The target is a RidA family protein from Chloroflexota. Its binding site is a largely hydrophobic surface built from helices, with Ile60, Val67, Met71 and Met74 on one side and Trp112, Met115 and Leu116 on the other. Acidic residues such as Asp108, Asp132 and Glu137 lie around it.

Target sequence: MNPPRHALFVGLVFNEQDEPAEVVYIGAVPHYVILDDGFRRHVEAETVDRQVLELLRQQILANRELVTQGMLSMLGKDDLFTKAMIDASVQNIDRHVDVLFEQGLPEDTRTWLGMLGFKVVVNVHGEVVRLDAPGQEDWGGE

The starting design is a 63-residue minibinder with three helices: MSLIEALKELARAKESGGSEEVVEEAKKNFEEAIEESKKNNSPEDKKELREAAFLLFFYSLIQ

Here is the predicted structure of the unmutated complex.
Amino acid sequence: MNPPRHALFVGLVFNEQDEPAEVVYIGAVPHYVILDDGFRRHVEAETVDRQVLELLRQQILANRELVTQGMLSMLGKDDLFTKAMIDASVQNIDRHVDVLFEQGLPEDTRTWLGMLGFKVVVNVHGEVVRLDAPGQEDWGGE
Amino acid sequence: MSLIEALKELARAKESGGSEEVVEEAKKNFEEAIEESKKNNSPEDKKELREAAFLLFFYSLIQ
């Protein structure tokens, strides 16, 4: 018996008309349901989620110092050992992504991301066209 | 309390193994700070909202 896969961004995915994407399971596989002029297009969630994670990965790697310093501040630590552990986590980010698909994002995290203004916008082909975030700066997508 | 300070307090409450009451109060304070930042909607508030989302995601990623 295969454990169900997780749709990572439940409640955070929208089409280009700002309509929310539901999640449905076909077997054990979650799909985002993208509304296309009333038609329901099913896209495997992992397909969307990997695009989002790649965009976020690029931002983390491009902003390593911000990420490291922000995490040290958030955790209330400033020692070289903790800094090295955070840096290693950034370097091994792909391993953390694999674990995330196995465990999913916590519900509280998804709720707070939504409150903070995070949105994933997809087109009818299941392509992520942008990540909306406060401050008018794109998180990714062209 | 600023949004980033509220996020720090939430993280510290969760990391220190605080009581359920302490953790829930930190969550409430964080959510109130989010709503206040969205209401003010200054360029600085927008930057903090973006930074908080980024840090929150990364924290959840490495858990």
């Amino acid at each position: 018996m295969n454990p169900p896969r997780h749709a990572l961004f439940v409640g955070l995915v929208f089409n280009e008309q700002d309509e929310p994407a539901e999640v449905v399971y076909i077997g054990a596989v979650p799909h985002y349901v993208i509304l296309d002029d009333g038609f329901r297009r099913h896209v495997e969630a992992e397909t969307v989620d990997r695009q989002v994670l790649e965009l976020l990965r690029q931002q983390i790697l491009a902003n390593r110092e911000l990420v490291t310093q922000g995490m040290l501040s958030m955790l209330g630590k400033d020692d070289l050992f903790t800094k090295a552990m955070i840096d290693a986590s950034v370097q091994n980010i792909d391993r953390h992504v694999d674990v995330l698909f196995e465990q999913g994002l916590p519900e509280d995290t998804r709720t707070w991301l939504g409150m903070l203004g995070f949105k994933v916008v997809v087109n009818v082909h299941g392509e992520v066209v942008r990540l909306d975030a406060p401050g008018q700066e794109d998180w990714g997508g062209e | 309390m600023s949004l980033i300070e509220a996020l720090k307090e939430l993280a510290r409450a969760k990391e220190s193994g605080g009581s359920e009451e302490v953790v829930e109060e930190a969550k409430k304070n964080f959510e109130e700070a989010i709503e206040e930042s969205k209401k003010n909607n200054s360029p600085e508030d927008k930057k903090e909202l973006r930074e908080a989302a980024f840090l929150l995601f990364f924290y959840s990623l490495i858990q």

All structures and binding effects here come from computation, not from experiment. Each design adds edits to the running best, initially the starting design, and is compared with it.

## Design 1: Positions 7, 53 and 55

Changing the binder's Leu7 to Lys, Ala53 to Val and Leu55 to Val is predicted to destabilize the complex greatly. Lys7 still lies against the target's Met74, Val53 extends to its Leu113 and Phe118, and Val55 to its Met71 and Met74. Those added contacts don't explain the loss. Possibly the cost comes from putting valine, a poor helix former, twice into the third helix, or from a charge beside methionine.

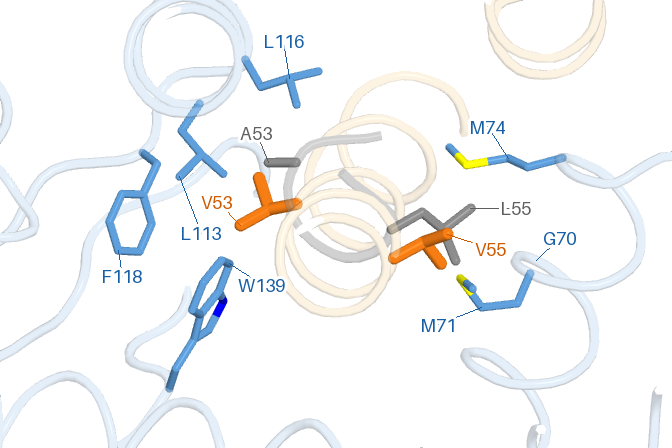
Leu55 to Val and Ala53 to Val near the target's Met71, Met74 and Leu116, with old side chains gray, new ones orange and target residues blue. Only one of the repeated predictions is pictured each time, with dashes for its possible hydrogen bonds; the description keeps to bonds found in a majority of the models.

## Design 2: Positions 50, 59 and 62

Arg50 to Val, Tyr59 to Asp and Ile62 to Arg are together predicted to destabilize the complex. Val50 gives up a salt bridge with the target's Glu137 and contact with its Trp139. Asp59 and Arg62 both bring charges against the target's Met71, where nonpolar side chains probably fit better.

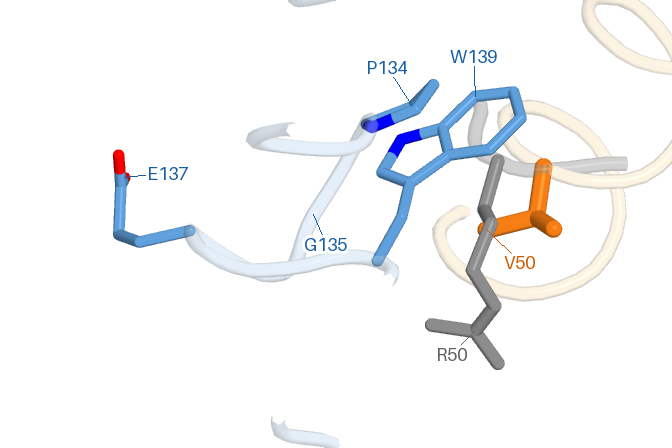
Arg50 to Val beside the target's Pro134, Glu137 and Trp139.

## Design 3: Positions 15, 30 and 61

With Glu15 to Met, Phe30 to His and Leu61 to Asn, the predicted destabilization is large. The binder can no longer be placed reliably, so its new contacts are unknown. Previously, Phe30 rested on the target's Trp112, and Leu61 sat among its Ile93, His96, Val97 and Leu100. Making both more polar plausibly weakens two hydrophobic anchors at once.

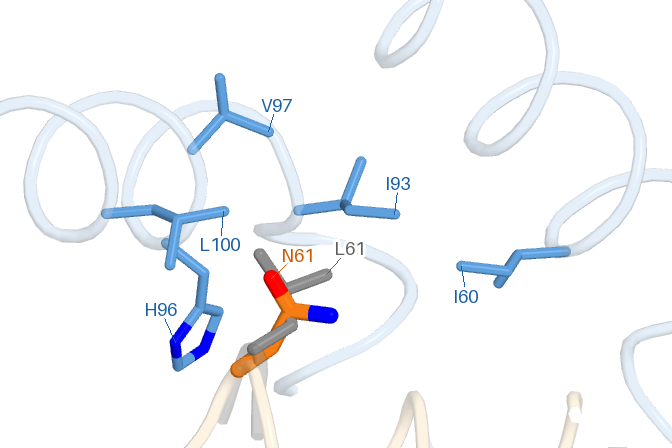
Leu61 to Asn, laid onto the earlier design's pose, near the target's Ile93, His96, Val97 and Leu100.

## Design 4: Positions 57, 58 and 62

Phe57 to Leu, Phe58 to Tyr and Ile62 to Lys are predicted to destabilize the complex severely. Leu57 leaves the target's Leu53, Ile60 and Leu100 for Leu113, Phe118 and Trp139. Tyr58 keeps the old ring's neighbors and hydrogen bonds to the target's Ser89, while Lys62 only grazes its His96. The new bond evidently cannot rescue this combination, perhaps because the hydrophobic center fits less well.

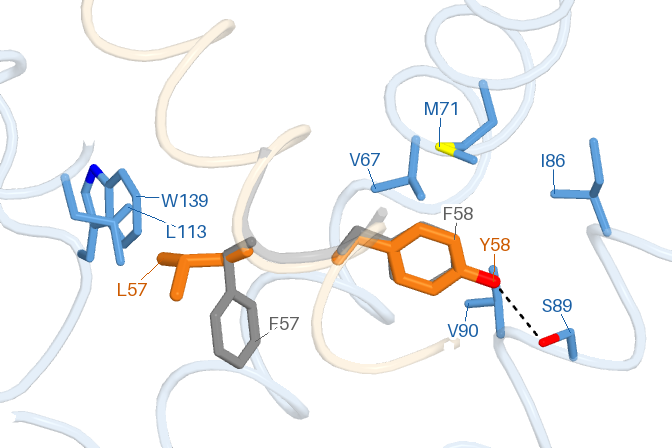
Phe58 to Tyr and Phe57 to Leu near the target's Met71, Ser89, Leu113 and Trp139.

## Design 5: Positions 12 and 49

Arg12 to Gln with Leu49 to Arg is predicted to stabilize the complex. Arg12 only skimmed the target, whereas Gln12 hydrogen bonds to the backbone of its Met74 and rests on Leu75. Arg49 keeps contact with the target's Leu116 but leaves Pro134. A shorter, neutral amide may suit the exposed backbone, though neither edit is tested alone. Both carry forward in the new running best.

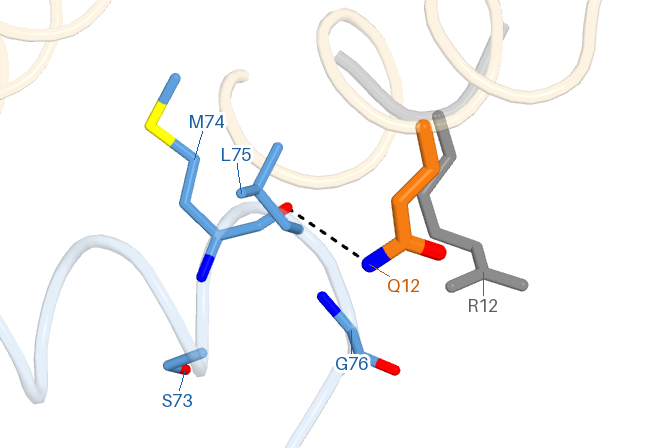
Arg12 to Gln beside the target's Ser73, Met74, Leu75 and Gly76.

## Design 6: Positions 8 and 57

Predicted stability hardly moves with Lys8 to Val and Phe57 to Ile. Val8 still touches the target's Ser73 and Met74 but cannot hydrogen bond to the serine, and the binder's Gln12 switches to that serine's backbone. Ile57 trades the target's Phe9 and Leu53 for Leu113 and Phe118. These exchanges may balance out, and neither edit is kept.

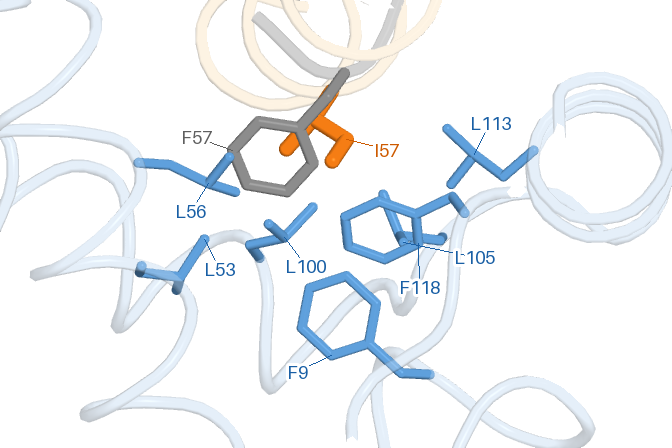
Phe57 to Ile among the target's Phe9, Leu53, Leu56, Leu113 and Phe118.

## Design 7: Positions 10, 15 and 60

Leu10 to Pro, Glu15 to Gln and Ser60 to Val are predicted to destabilize the complex sharply. Pro10 and Gln15 keep their target partners, Trp112 and Leu75, while Val60 replaces a hydrogen bond to the target's Thr109 with nonpolar contact. Proline is a likely culprit because it disrupts a helix's backbone hydrogen bonding, and nearby Ala11 does lose touch with the target's Met74.

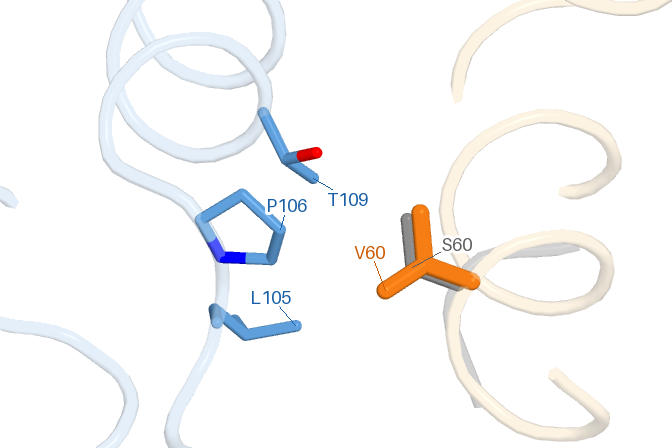
Ser60 to Val next to the target's Leu105, Pro106 and Thr109.

## Design 8: Positions 31, 46 and 58

The complex is predicted to be less stable with Glu31 to Lys, Lys46 to Arg and Phe58 to Val. Lys31 cannot accept the hydrogen bond that glutamate took from the target's Trp112. The smaller Val58 no longer reaches the target's Val67 and probably underfills the ring's space. Arg46 settles against the target's Pro134 and Gly135, apparently without making up the difference.

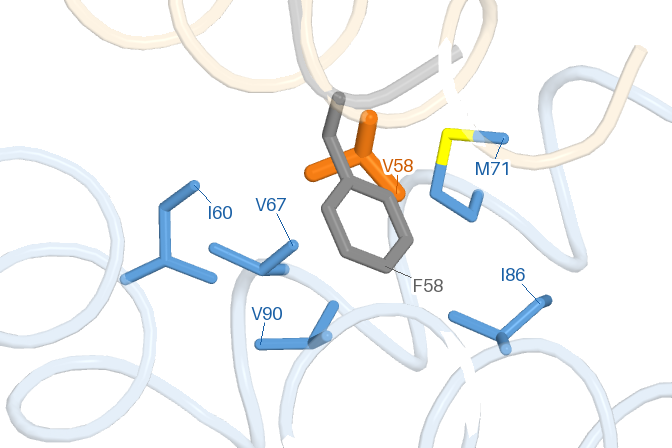
Phe58 to Val among the target's Ile60, Val67, Met71 and Val90.

## Design 9: Positions 46 and 50

Lys46 to Arg and Arg50 to Lys leave predicted stability about the same. Arg46 meets the target's Gly135, and position 50 moves from its Trp139 to Pro134. Both swaps preserve positive charge near an acidic target loop, which may be why they matter little. The running best stays.

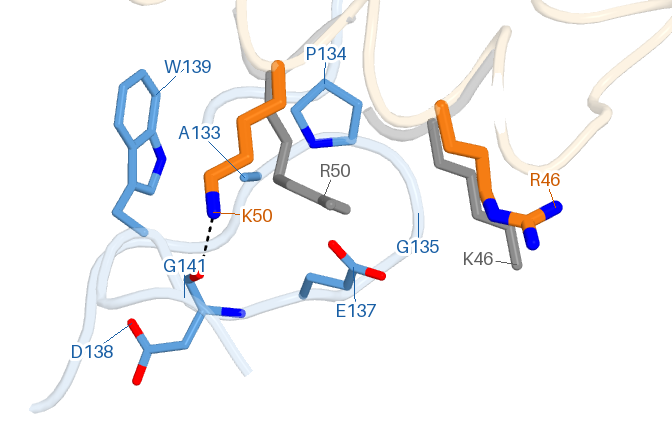
Arg50 to Lys and Lys46 to Arg along the target's Pro134, Gly135, Glu137 and Trp139.

## Design 10: Positions 8, 53 and 54

Combining Lys8 to Val, Ala53 to Arg and Phe54 to Leu is predicted to stabilize the complex. Ala53 touched only the target's Leu116. Arg53 stretches along Leu113, Leu116, Gly117 and Phe118, hydrogen bonds to the Leu116 backbone and forms a salt bridge with Asp132. Its long stem and charged tip seem suited to this boundary between oily and polar surface, offering what valine could not in design 1.

Leu54 keeps the target's Gln59, Ile60 and Val67, exchanging Trp139 for Asn63, and Val8 behaves as in design 6. Arg53 is the most plausible source of the gain, but it is not isolated. All three edits join the running best.

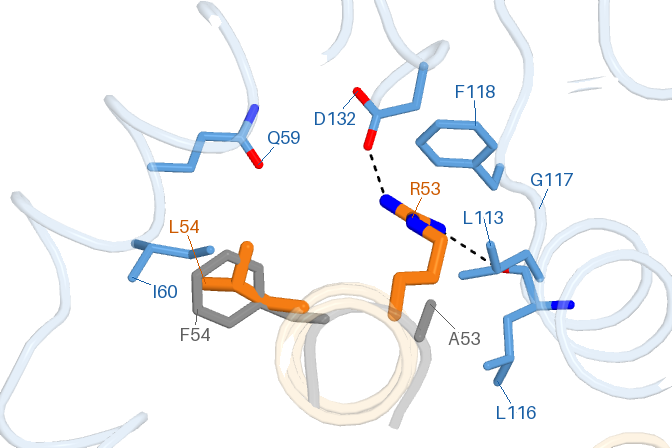
Phe54 to Leu and Ala53 to Arg with the target's Gln59, Ile60, Leu116, Phe118 and Asp132.

## Design 11: Positions 15, 39 and 60

Glu15 to Gln, Lys39 to Arg and Ser60 to Ala have little predicted effect on stability. Gln15 stays on the target's Leu75, and position 39 has no lasting contact either way. Ala60 loses the hydrogen bond to the target's Thr109, so that bond looks dispensable. This points to proline or valine's bulk as the trouble in design 7. The edits are not kept.

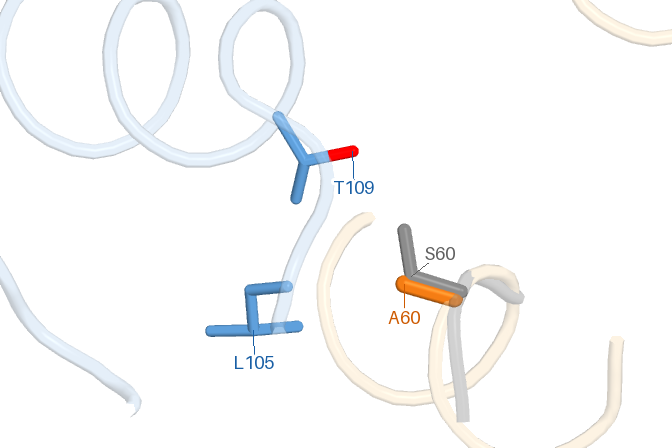
Ser60 to Ala beside the target's Leu105 and Thr109.

## Design 12: Positions 31 and 41

After Glu31 to Asn and Asn41 to Met, the complex is predicted to be about as stable as before. Asn31 loses contact with the target's Met115 but preserves the hydrogen bond to its Trp112, suggesting that an acceptor matters more here than a charge. Met41, in a binder loop, merely brushes the target's Gln136. The running best is unchanged.

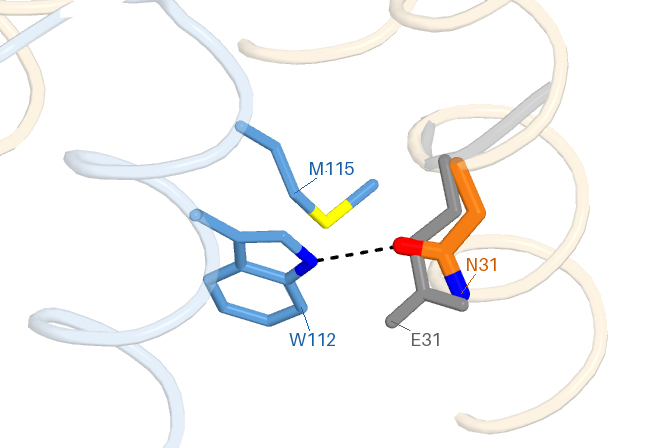
Glu31 to Asn by the target's Trp112 and Met115.

## Design 13: Positions 7, 15 and 31

Leu7 to Phe, Glu15 to Ser and Glu31 to Ile are predicted to destabilize the complex. Phe7 remains on the target's Met74, but the short Ser15 falls away from its Leu75. Ile31 touches the target's Met115 and, like Lys31 earlier, cannot hydrogen bond to Trp112. That fits a preference for an acceptor, although both designs carry other edits.

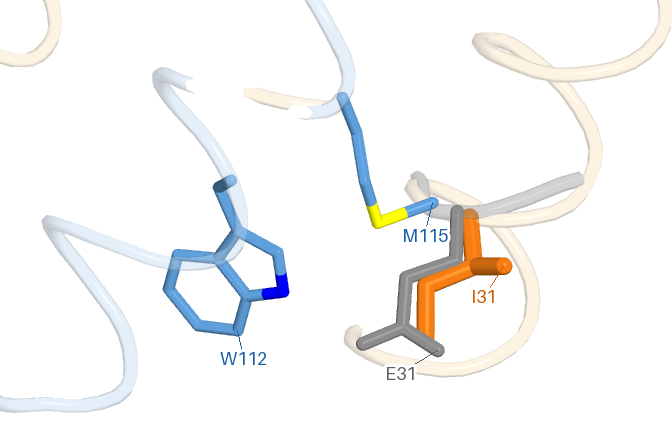
Glu31 to Ile alongside the target's Trp112 and Met115.

## Design 14: Positions 38 and 58

A loss of stability is predicted for Lys38 to Pro with Phe58 to Gln. Pro38 drops a hydrogen bond to the backbone of the target's Met115 and may distort the second helix. Gln58 hydrogen bonds to the target's Ser89 and the Ile86 backbone, but leaves Val67 and Val90. As with tyrosine, polar bonds seem a poor trade in this hydrophobic pocket.

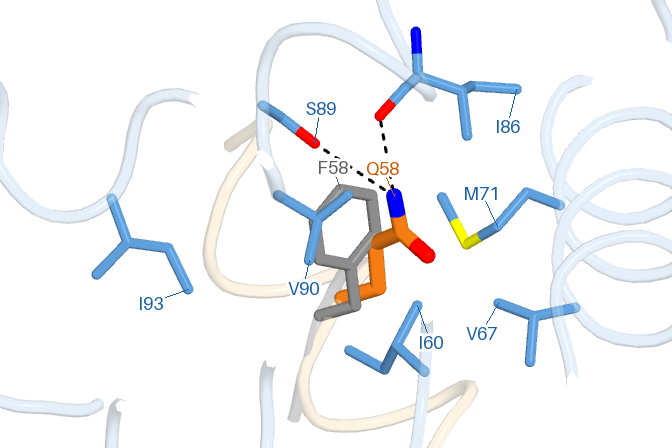
Phe58 to Gln among the target's Val67, Met71, Ile86, Ser89 and Val90.

## Design 15: Positions 41 and 49

Asn41 to Arg and Arg49 to Ile are predicted neither to stabilize nor to destabilize the complex appreciably. Arg41 makes only glancing contact with the target's Gln136, and Ile49 rests on its Leu116 as arginine did. Position 49 seems not to need a charge, which hints that Gln12 drove the gain in design 5. Neither edit carries forward.

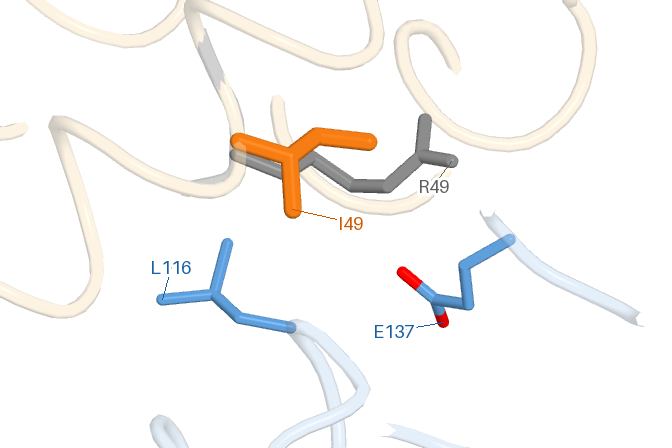
Arg49 to Ile near the target's Leu116 and Glu137.

## Design 16: Positions 39, 49 and 57

Lys39 to Tyr, Arg49 to Trp and Phe57 to Ile are predicted to destabilize the complex. Tyr39 stays off the interface, and Trp49 keeps the target's Leu116. Ile57 withdraws from the target's Leu53, Ile60 and Leu100, and the binder's Leu54 loses hold of the target's Ile60 and Val67. Since Ile57 was tolerated in design 6, the cost may come from bulky Trp49 or from shrinking positions 54 and 57 together.

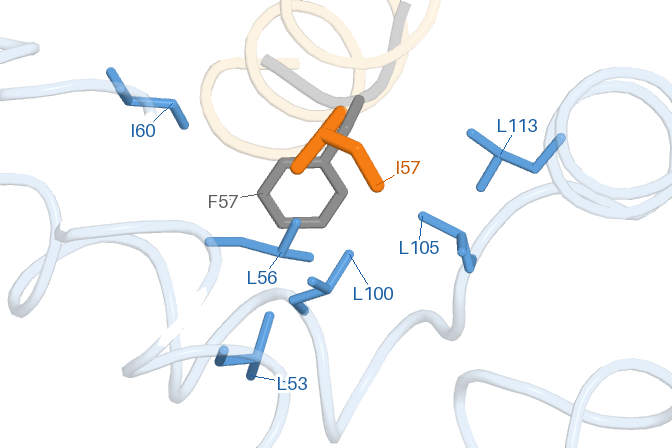
Phe57 to Ile among the target's Leu53, Leu56, Ile60, Leu100 and Leu113.

## What the target wants

The best overall is design 10, which has a confidently predicted interface and differs from the start by Lys8 to Val, Arg12 to Gln, Leu49 to Arg, Ala53 to Arg and Phe54 to Leu.

Final sequence: MSLIEALVELAQAKESGGSEEVVEEAKKNFEEAIEESKKNNSPEDKKERREARLLLFFYSLIQ

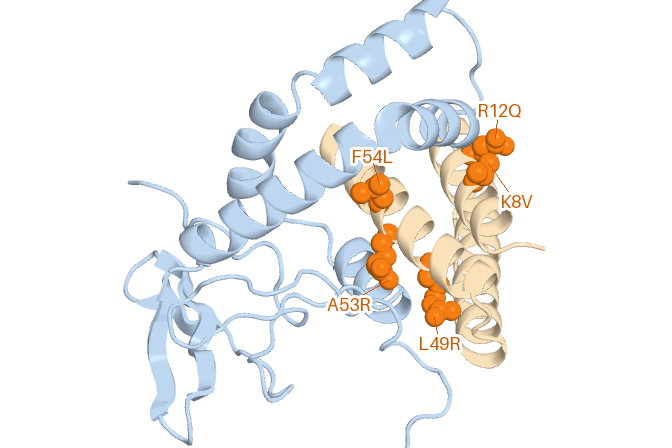
The whole final complex, with the target pale blue, the binder pale orange and side chains that differ from the start as orange spheres.

Because edits came in groups, each position's preference is an inference. The predictions favor a hydrophobic third helix, with phenylalanine at binder position 58, preferably also at 57, and leucine at 54 and 61. Around it, they favor keeping Leu7 and Tyr59 on the target's Met74, and Leu10 and Phe30 on its Trp112.

At the rim, they favor polar side chains with a specific partner: Arg53 for the target's Asp132, Gln12 for the backbone around its Ser73 and Met74, and an acceptor at 31 for its Trp112. Binder positions 41 and 46 appear forgiving, 49 accepts arginine or isoleucine, and 60 accepts serine or alanine. The things to avoid are prolines within helices, charged or polar replacements in the hydrophobic center, and a smaller side chain at 58.